Designing a minibinder against a Kribbella chitin-binding protein

A tyrosine, with its broad ring and polar hydroxyl, sits on one of the strands that form the binding site on this chitin-binding protein from Kribbella. A 70-residue minibinder was modelled against that site. Every structure and outcome here was computed, and none was measured in an assay.

Target sequence: MQSVVRRALATAAAAAVVAVAGGQSSASASTEFAPDYFRICVDQACTMSVSGDITWGNRTARVAGDVVNKVPGAITMVHWDAFAGSTKVDSATSYVPYPNQAVVAPYDFNLGDPLLPGGIDRIRIQICSSPTRCSVQWNEIRD

Starting binder: RRRRRRHRIVGGLAPGRPMTAEEIRRLAERLPPELRRQFEVMRELMRRWGIDDDDLEFLAQAVRSLRAAA

The two are predicted to dock like this:
């Protein structure tokens, strides 16, 4: 639902010459931190996965990508934690059931606290289908 | 208090009206057995990640999403 509108905005970002909100996206891409990319599977068959990129700002980060669930009768849950050093600053959870067909569920949101000096420097990601079927906790570090 | 600012659900169905714990329980009990198990898996994973498993906003969205999947 929200993903269709989001993709249209991404297409409008290709018309970034329009410059309305596109300047904000371009400014984010020119940050002093390298972006990070990830693809995490629940298991080696990778029938449930989360992939995407992290665009680091000075205090916050944008995470965007897809959560995939190809397993009938299963639910896929993804959790993101954002840290400043050892302190958890923010978190988010996505869940993707299998309604009657495989799902590719896009996500695009910010983590962190723009009022926190120094900001977040690490995002930890885990994808699970059950308490006993989880990926490793995957860390991406702002460098 | 801080729970709302420290954790949120992304993706899924649009937020609905607030539900009481009773309403959430009633709807969860009416889910087909497979989806009822999925609801309990979600609650256990919330505990793993330190999310309050009595968070009514999260639970309401979860049960609505599972009902829509049914």
């Amino acid at each position: 639902m929200q993903s269709v509108v989001r993709r249209a905005l991404a297409t409008a970002a290709a018309a970034a010459v329009v410059a309305v909100a596109g300047g904000q996206s371009s400014a984010s891409a020119s940050t002093e931190f390298a972006p990070d990319y990830f693809r995490i599977c629940v298991d080696q068959a990778c029938t449930m996965s989360v992939s995407g990129d992290i665009t680091w700002g000075n205090r916050t980060a944008r995470v965007a990508g897809d959560v995939v669930n190809k397993v009938p009768g299963a639910i896929t849950m993804v959790h993101w934690d954002a840290f400043a050093g050892s302190t958890k600053v923010d978190s988010a959870t996505s869940y993707v059931p299998y309604p009657n067909q495989a799902v590719v569920a896009p996500y695009d949101f910010n983590l962190g606290d723009p009022l926190l000096p120094g900001g977040i420097d690490r995002i930890r990601i885990q994808i699970c289908s059950s308490p006993t079927r989880c990926s490793v906790q995957w860390n991406e570090i702002r460098d | 208090r801080r729970r709302r600012r420290r954790h949120r659900i992304v993706g899924g169905l649009a937020p609905g009206r607030p539900m009481t714990a009773e309403e959430i329980r009633r709807l969860a009990e009416r889910l087909p057995p497979e989806l009822r198990r999925q609801f309990e898996v979600m609650r256990e994973l919330m505990r793993r990640w330190g999310i309050d498993d009595d968070d009514l906003e999260f639970l309401a969205q979860a049960v609505r999403s599972l009902r829509a999947a049914a």

At the start, a short binder strand paired with the target backbone at S91 and T93. The binder's second helix lay across target I75, M77 and C128, and its third reached the tyrosine, Y95. Each round changed the best design so far, called the incumbent, and was compared with it.

Round 1. R8K and L45A were tried together. Binder R8 had formed a salt bridge with target D90, while L45 had rested on target M77, C128 and S130. The variant ranked far lower and was dropped. In a different pose, K8 kept the salt bridge, but A45 reached only target I75. Lost nonpolar bulk was a plausible cause, though the changes could not be separated.

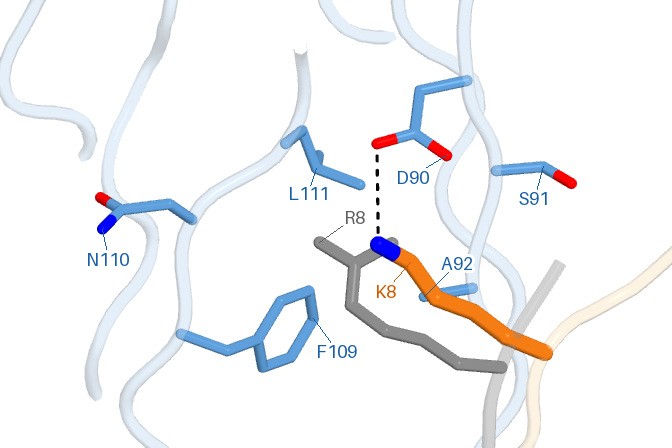
R8K near target D90 and N110, with the old side chain gray, the new one orange and target residues blue. These views use one predicted model apiece and draw its polar contacts as dashes; the discussion ignores those that don't recur across predictions.

Round 2. A62F and S65L altered the third helix, where A62 had grazed target Y95 and S65 had hydrogen-bonded to it. This pair ranked lower, so the incumbent stayed. Both new side chains touched Y95, but the hydrogen bond vanished and binder M42 lost target I75 and Y95. The added bulk may have crowded out existing packing.

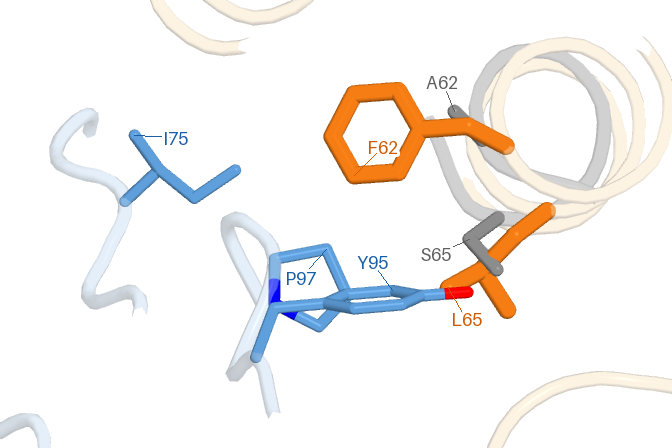
S65L and A62F with target I75, Y95 and P97.

Round 3. R5V was paired with Q38R. Binder R5 had no steady contact, whereas Q38 lay against target I75 and hydrogen-bonded to the G73 backbone. The ranking fell sharply, and neither change was kept. V5 met target K88 and D90, and R38 reached P99. The pose shifted and binder V41 and M42 lost contacts, suggesting that the second helix had been unseated.

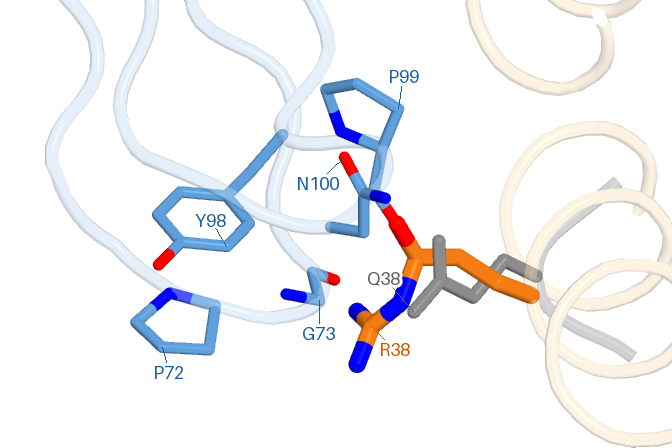
Q38R near target G73 and P99, with the old binder laid onto the new pose.

Round 4. L45A was tested alone, shortening the leucine that lay on target M77, C128 and S130. It ranked far lower and was discarded. The binder shifted, leaving A45 against I75. A methyl group probably could not cover the nonpolar patch, and this change alone could have accounted for round 1.

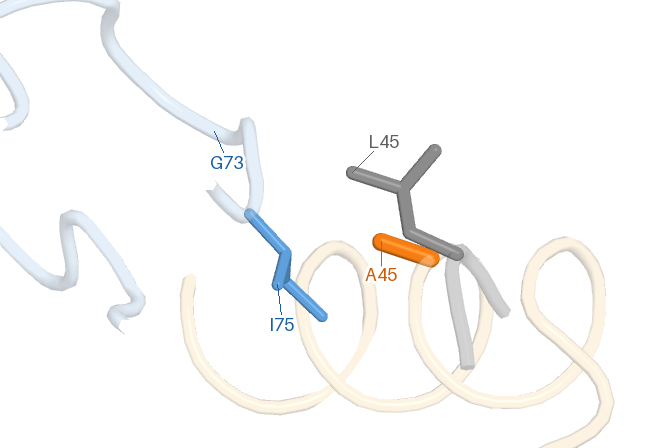
L45A near target G73 and I75, with the old binder laid onto the new pose.

Round 5. R8S and Q61A replaced the arginine bridging to target D90 and a glutamine whose backbone hydrogen-bonded to Y95. The variant ranked about level, leaving the incumbent in place. A61 had no steady contact, and S8 lost the salt bridge but paired with the target backbone at S91 and T93. That pairing seemed to matter more than the charge.

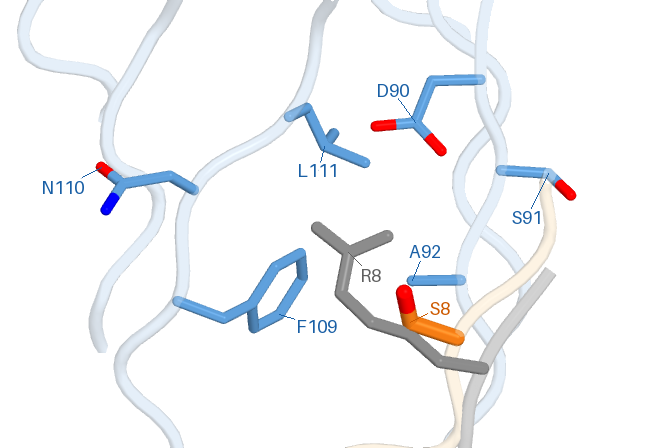
R8S beside target D90, S91 and N110.

Round 6. V41L, R48L and S65F came together. Binder V41 had touched target S130 and P131, R48 had hydrogen-bonded to the P131 backbone, and S65 to Y95. The combination ranked higher and became the incumbent. In a shifted pose, L41 spanned target I75 and S130, L48 brushed C128, P131 and C134, and F65 met V5, P97 and P99. Broader nonpolar coverage may have helped, but no single change could be credited.

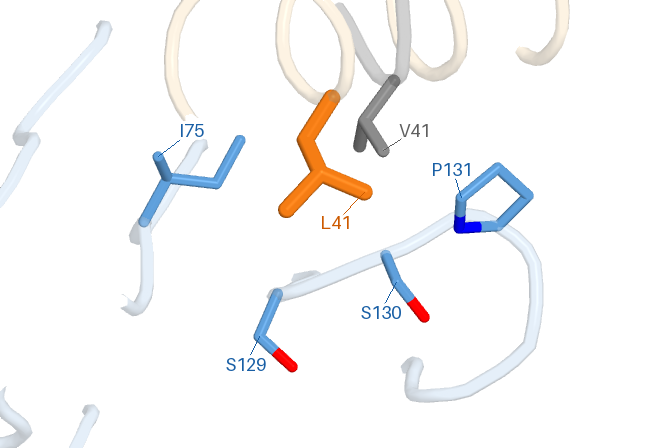
V41L among target I75, S130 and P131.

Round 7. R3Y and E34V replaced an arginine with no steady contact and a glutamate that skimmed target G73. They ranked lower and were set aside. Y3 reached target D113 and L116, and V34 still only skimmed G73. Binder V10 lost target W80, and Q38 traded bonds to Y95 and Y98 for one to G73, perhaps outweighing the peripheral gain.

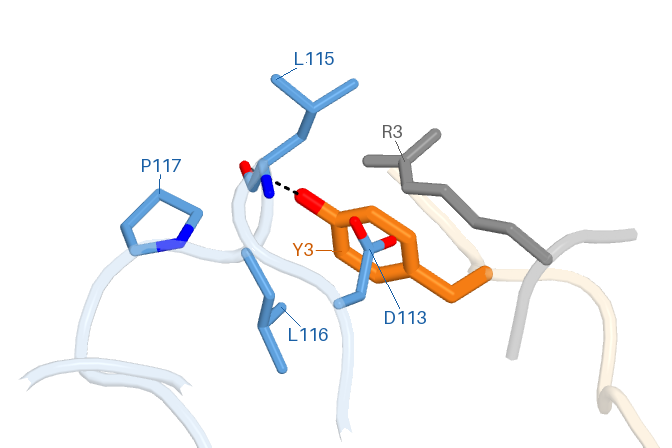
R3Y near target D113 and L116, with the old binder laid onto the new pose.

Round 8. The changes were H7S, F39L and L48V. Binder H7 had rested on target S91, while F39 lightly touched Y95 and L48 brushed C128, P131 and C134. The incumbent survived, as the variant ranked lower. S7 grazed T93, L39 had no steady partner, and V48 sat on P131. Backbone pairing with S91 was lost, but the responsible change was unclear.

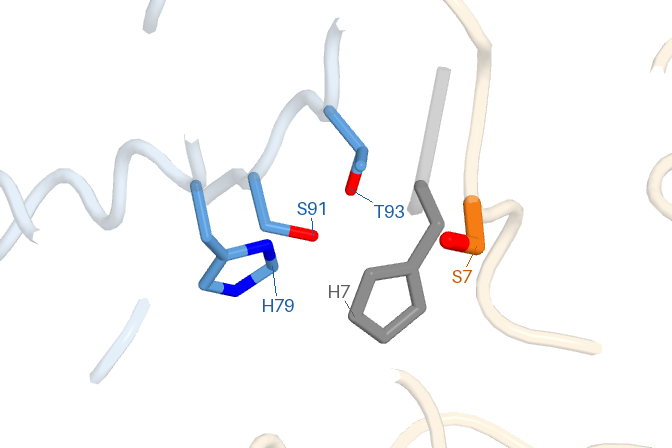
H7S near target H79, S91 and T93.

Round 9. Q38F, L41W and Q61D followed. Binder Q38 had nestled among target G73, A74, I75 and Y98, with hydrogen bonds to Y95 and Y98. L41 had touched I75 and S130, and Q61 nothing steadily. A lower ranking ruled the set out. The pose moved, with F38 touching only I75, W41 on S130 and P131, and D61 free. The large rings may have fitted poorly, and phenylalanine cannot offer glutamine's side-chain hydrogen bonds.

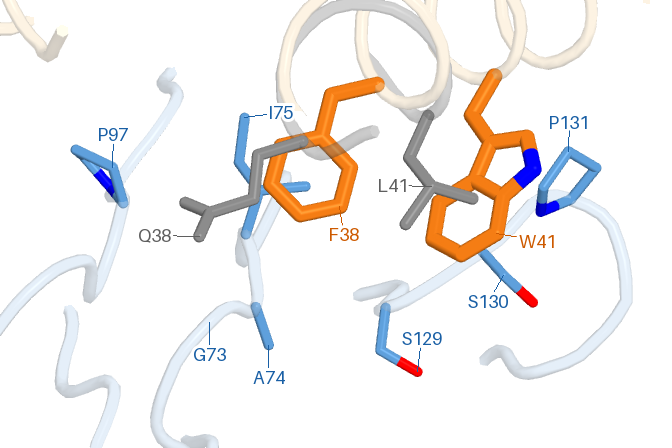
Q38F and L41W near target G73, I75, S130 and P131.

Round 10. Q38E and A62V altered that same glutamine and an alanine resting on target Y95. The design ranked far lower and went no further. E38 still hydrogen-bonded to Y95 and Y98 in a shifted pose, while V62 had no steady contact. Partly burying a charge may have been costly, as may placing a branched valine in a helix.

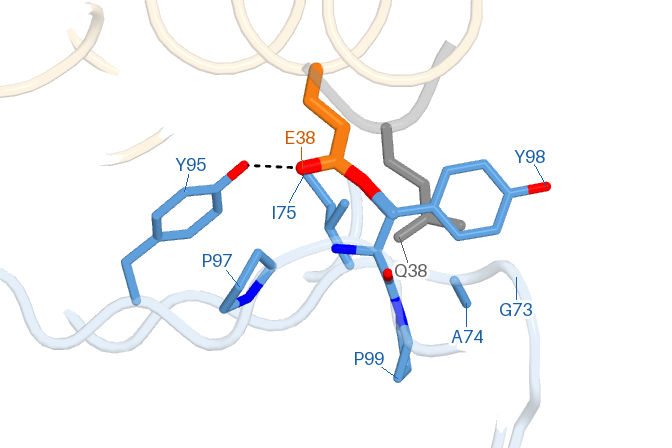
Q38E among target I75, Y95 and Y98.

Round 11. R3P, H7S and E34N involved the free arginine, the histidine on target S91 and the glutamate near G73. The ranking barely moved, and the incumbent was retained. P3 and S7 had no steady contacts, N34 grazed P99, and backbone bonds to S91 disappeared again. Those bonds looked dispensable, making F39L or L48V the likelier problem in round 8.

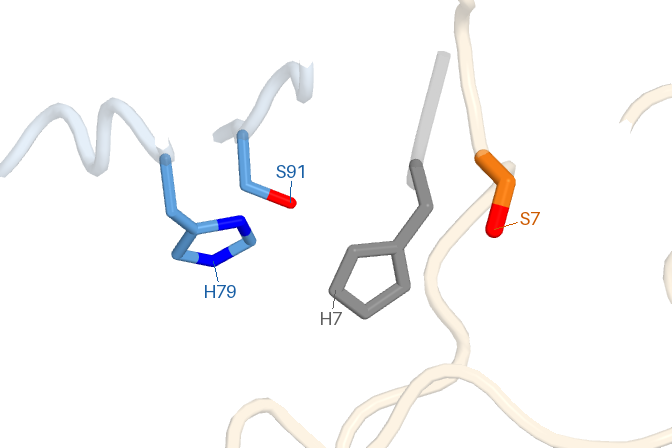
H7S beside target H79 and S91.

Round 12. Q61H, A62L and F65S reworked the third helix. Q61 had been free, A62 had touched target Y95, and F65 had lain on target V5, P97 and P99. The result ranked about the same and was not adopted. The pose shifted and all three new residues met Y95, with H61 hydrogen-bonding to it. These contacts may have offset the loss of the phenyl ring.

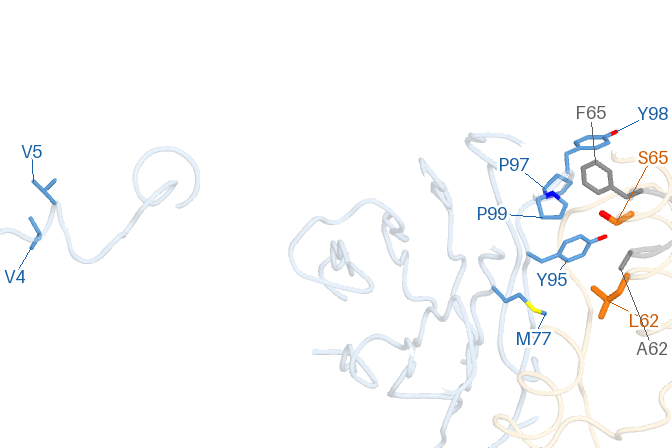
F65S and A62L near target Y95, P97 and P99.

Round 13. L45R put a charged side chain in place of the leucine covering target M77, C128, S130 and P131. It ranked far lower and was rejected. No reliable pose emerged, so new contacts could not be read. Together with L45A, this suggested that the position needed both bulk and nonpolar character.

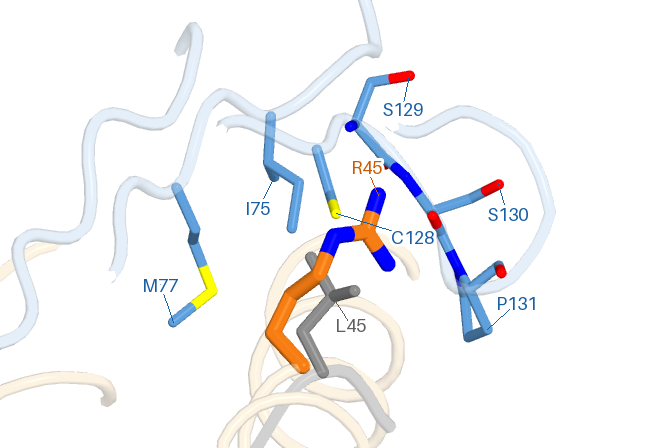
L45R near target M77, C128 and P131, with the variant laid onto the earlier design's pose.

Round 14. F58L exchanged a ring that lay against target M77, T93 and Y95 for a smaller side chain. Ranking higher, this variant took over as incumbent. L58 touched the same residues only lightly, while binder V10 gained a backbone hydrogen bond to target S94. Less bulk may have let the neighboring parts settle.

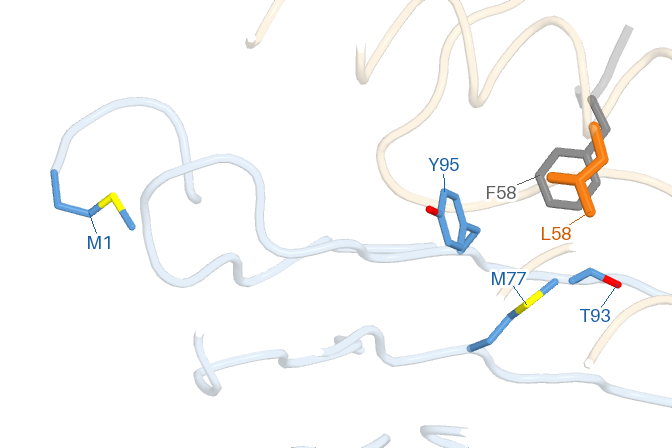
F58L with target M77, T93 and Y95.

Round 15. I9T and R17P replaced a strand isoleucine that grazed target T93 and a loop arginine with no steady contact. The pair ranked higher and was carried forward. Their own contacts were unchanged, but binder W49 gained T93, and L58 settled onto M77 and T93. The benefit was probably indirect, perhaps from a stiffer loop or a more polar strand surface.

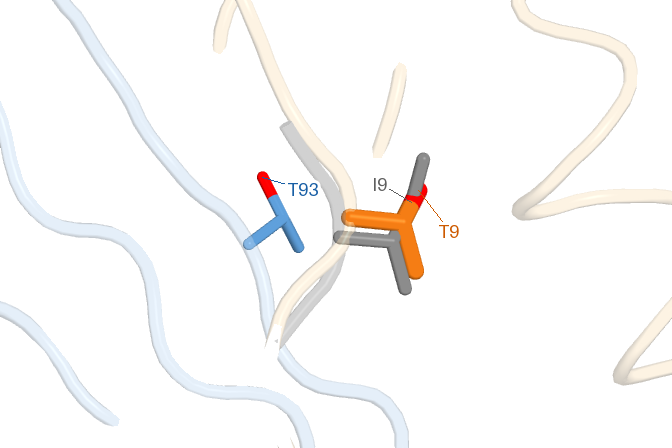
I9T beside target T93.

Round 16. D55P changed a binder loop residue with no steady target contact. It ranked far lower, and the incumbent stood. P55 made no steady contact either, but binder L13, L58 and F65 lost target P97, M77 and P99, respectively. Proline may have distorted the approach to the third helix.

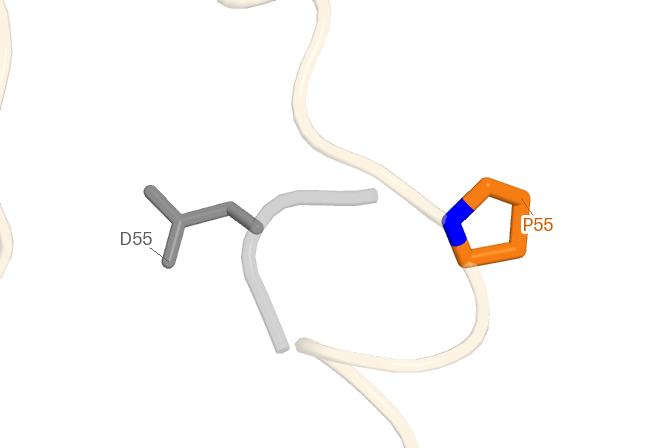
D55P with the old binder laid onto the new pose and no target residue close enough to draw.

The best design came from round 15 and carried I9T, R17P, V41L, R48L, F58L and S65F. It ranked far higher than the start, with a confidently predicted interface.

Final binder: RRRRRRHRTVGGLAPGPPMTAEEIRRLAERLPPELRRQFELMRELMRLWGIDDDDLELLAQAVRFLRAAA

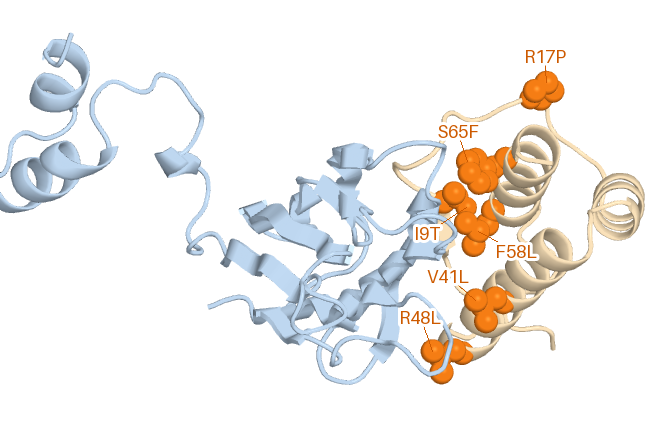
The final complex, with the target pale blue, the binder pale orange and the changed side chains as orange spheres.

The predictions favored a binder that paired a strand with the target backbone at T93 and laid nonpolar helix faces alongside it. The clearest requirement was leucine at binder position 45, over target M77, C128, S130 and P131. Binder V10 on target W80 and F109, M42 on M77 and Y95, and W49 on M77 and H79 also carried the modelled interface, though none was varied.

At binder position 58, leucine was preferred to phenylalanine. Neutral, polar glutamine appeared to suit position 38, although its replacements always came with other changes. L41, L48 and F65 succeeded as a group, while the salt bridge from binder R8 to target D90 looked optional. The predictions argued against alanine or arginine at position 45, proline at 55 and, less certainly, charge or a large ring at 38.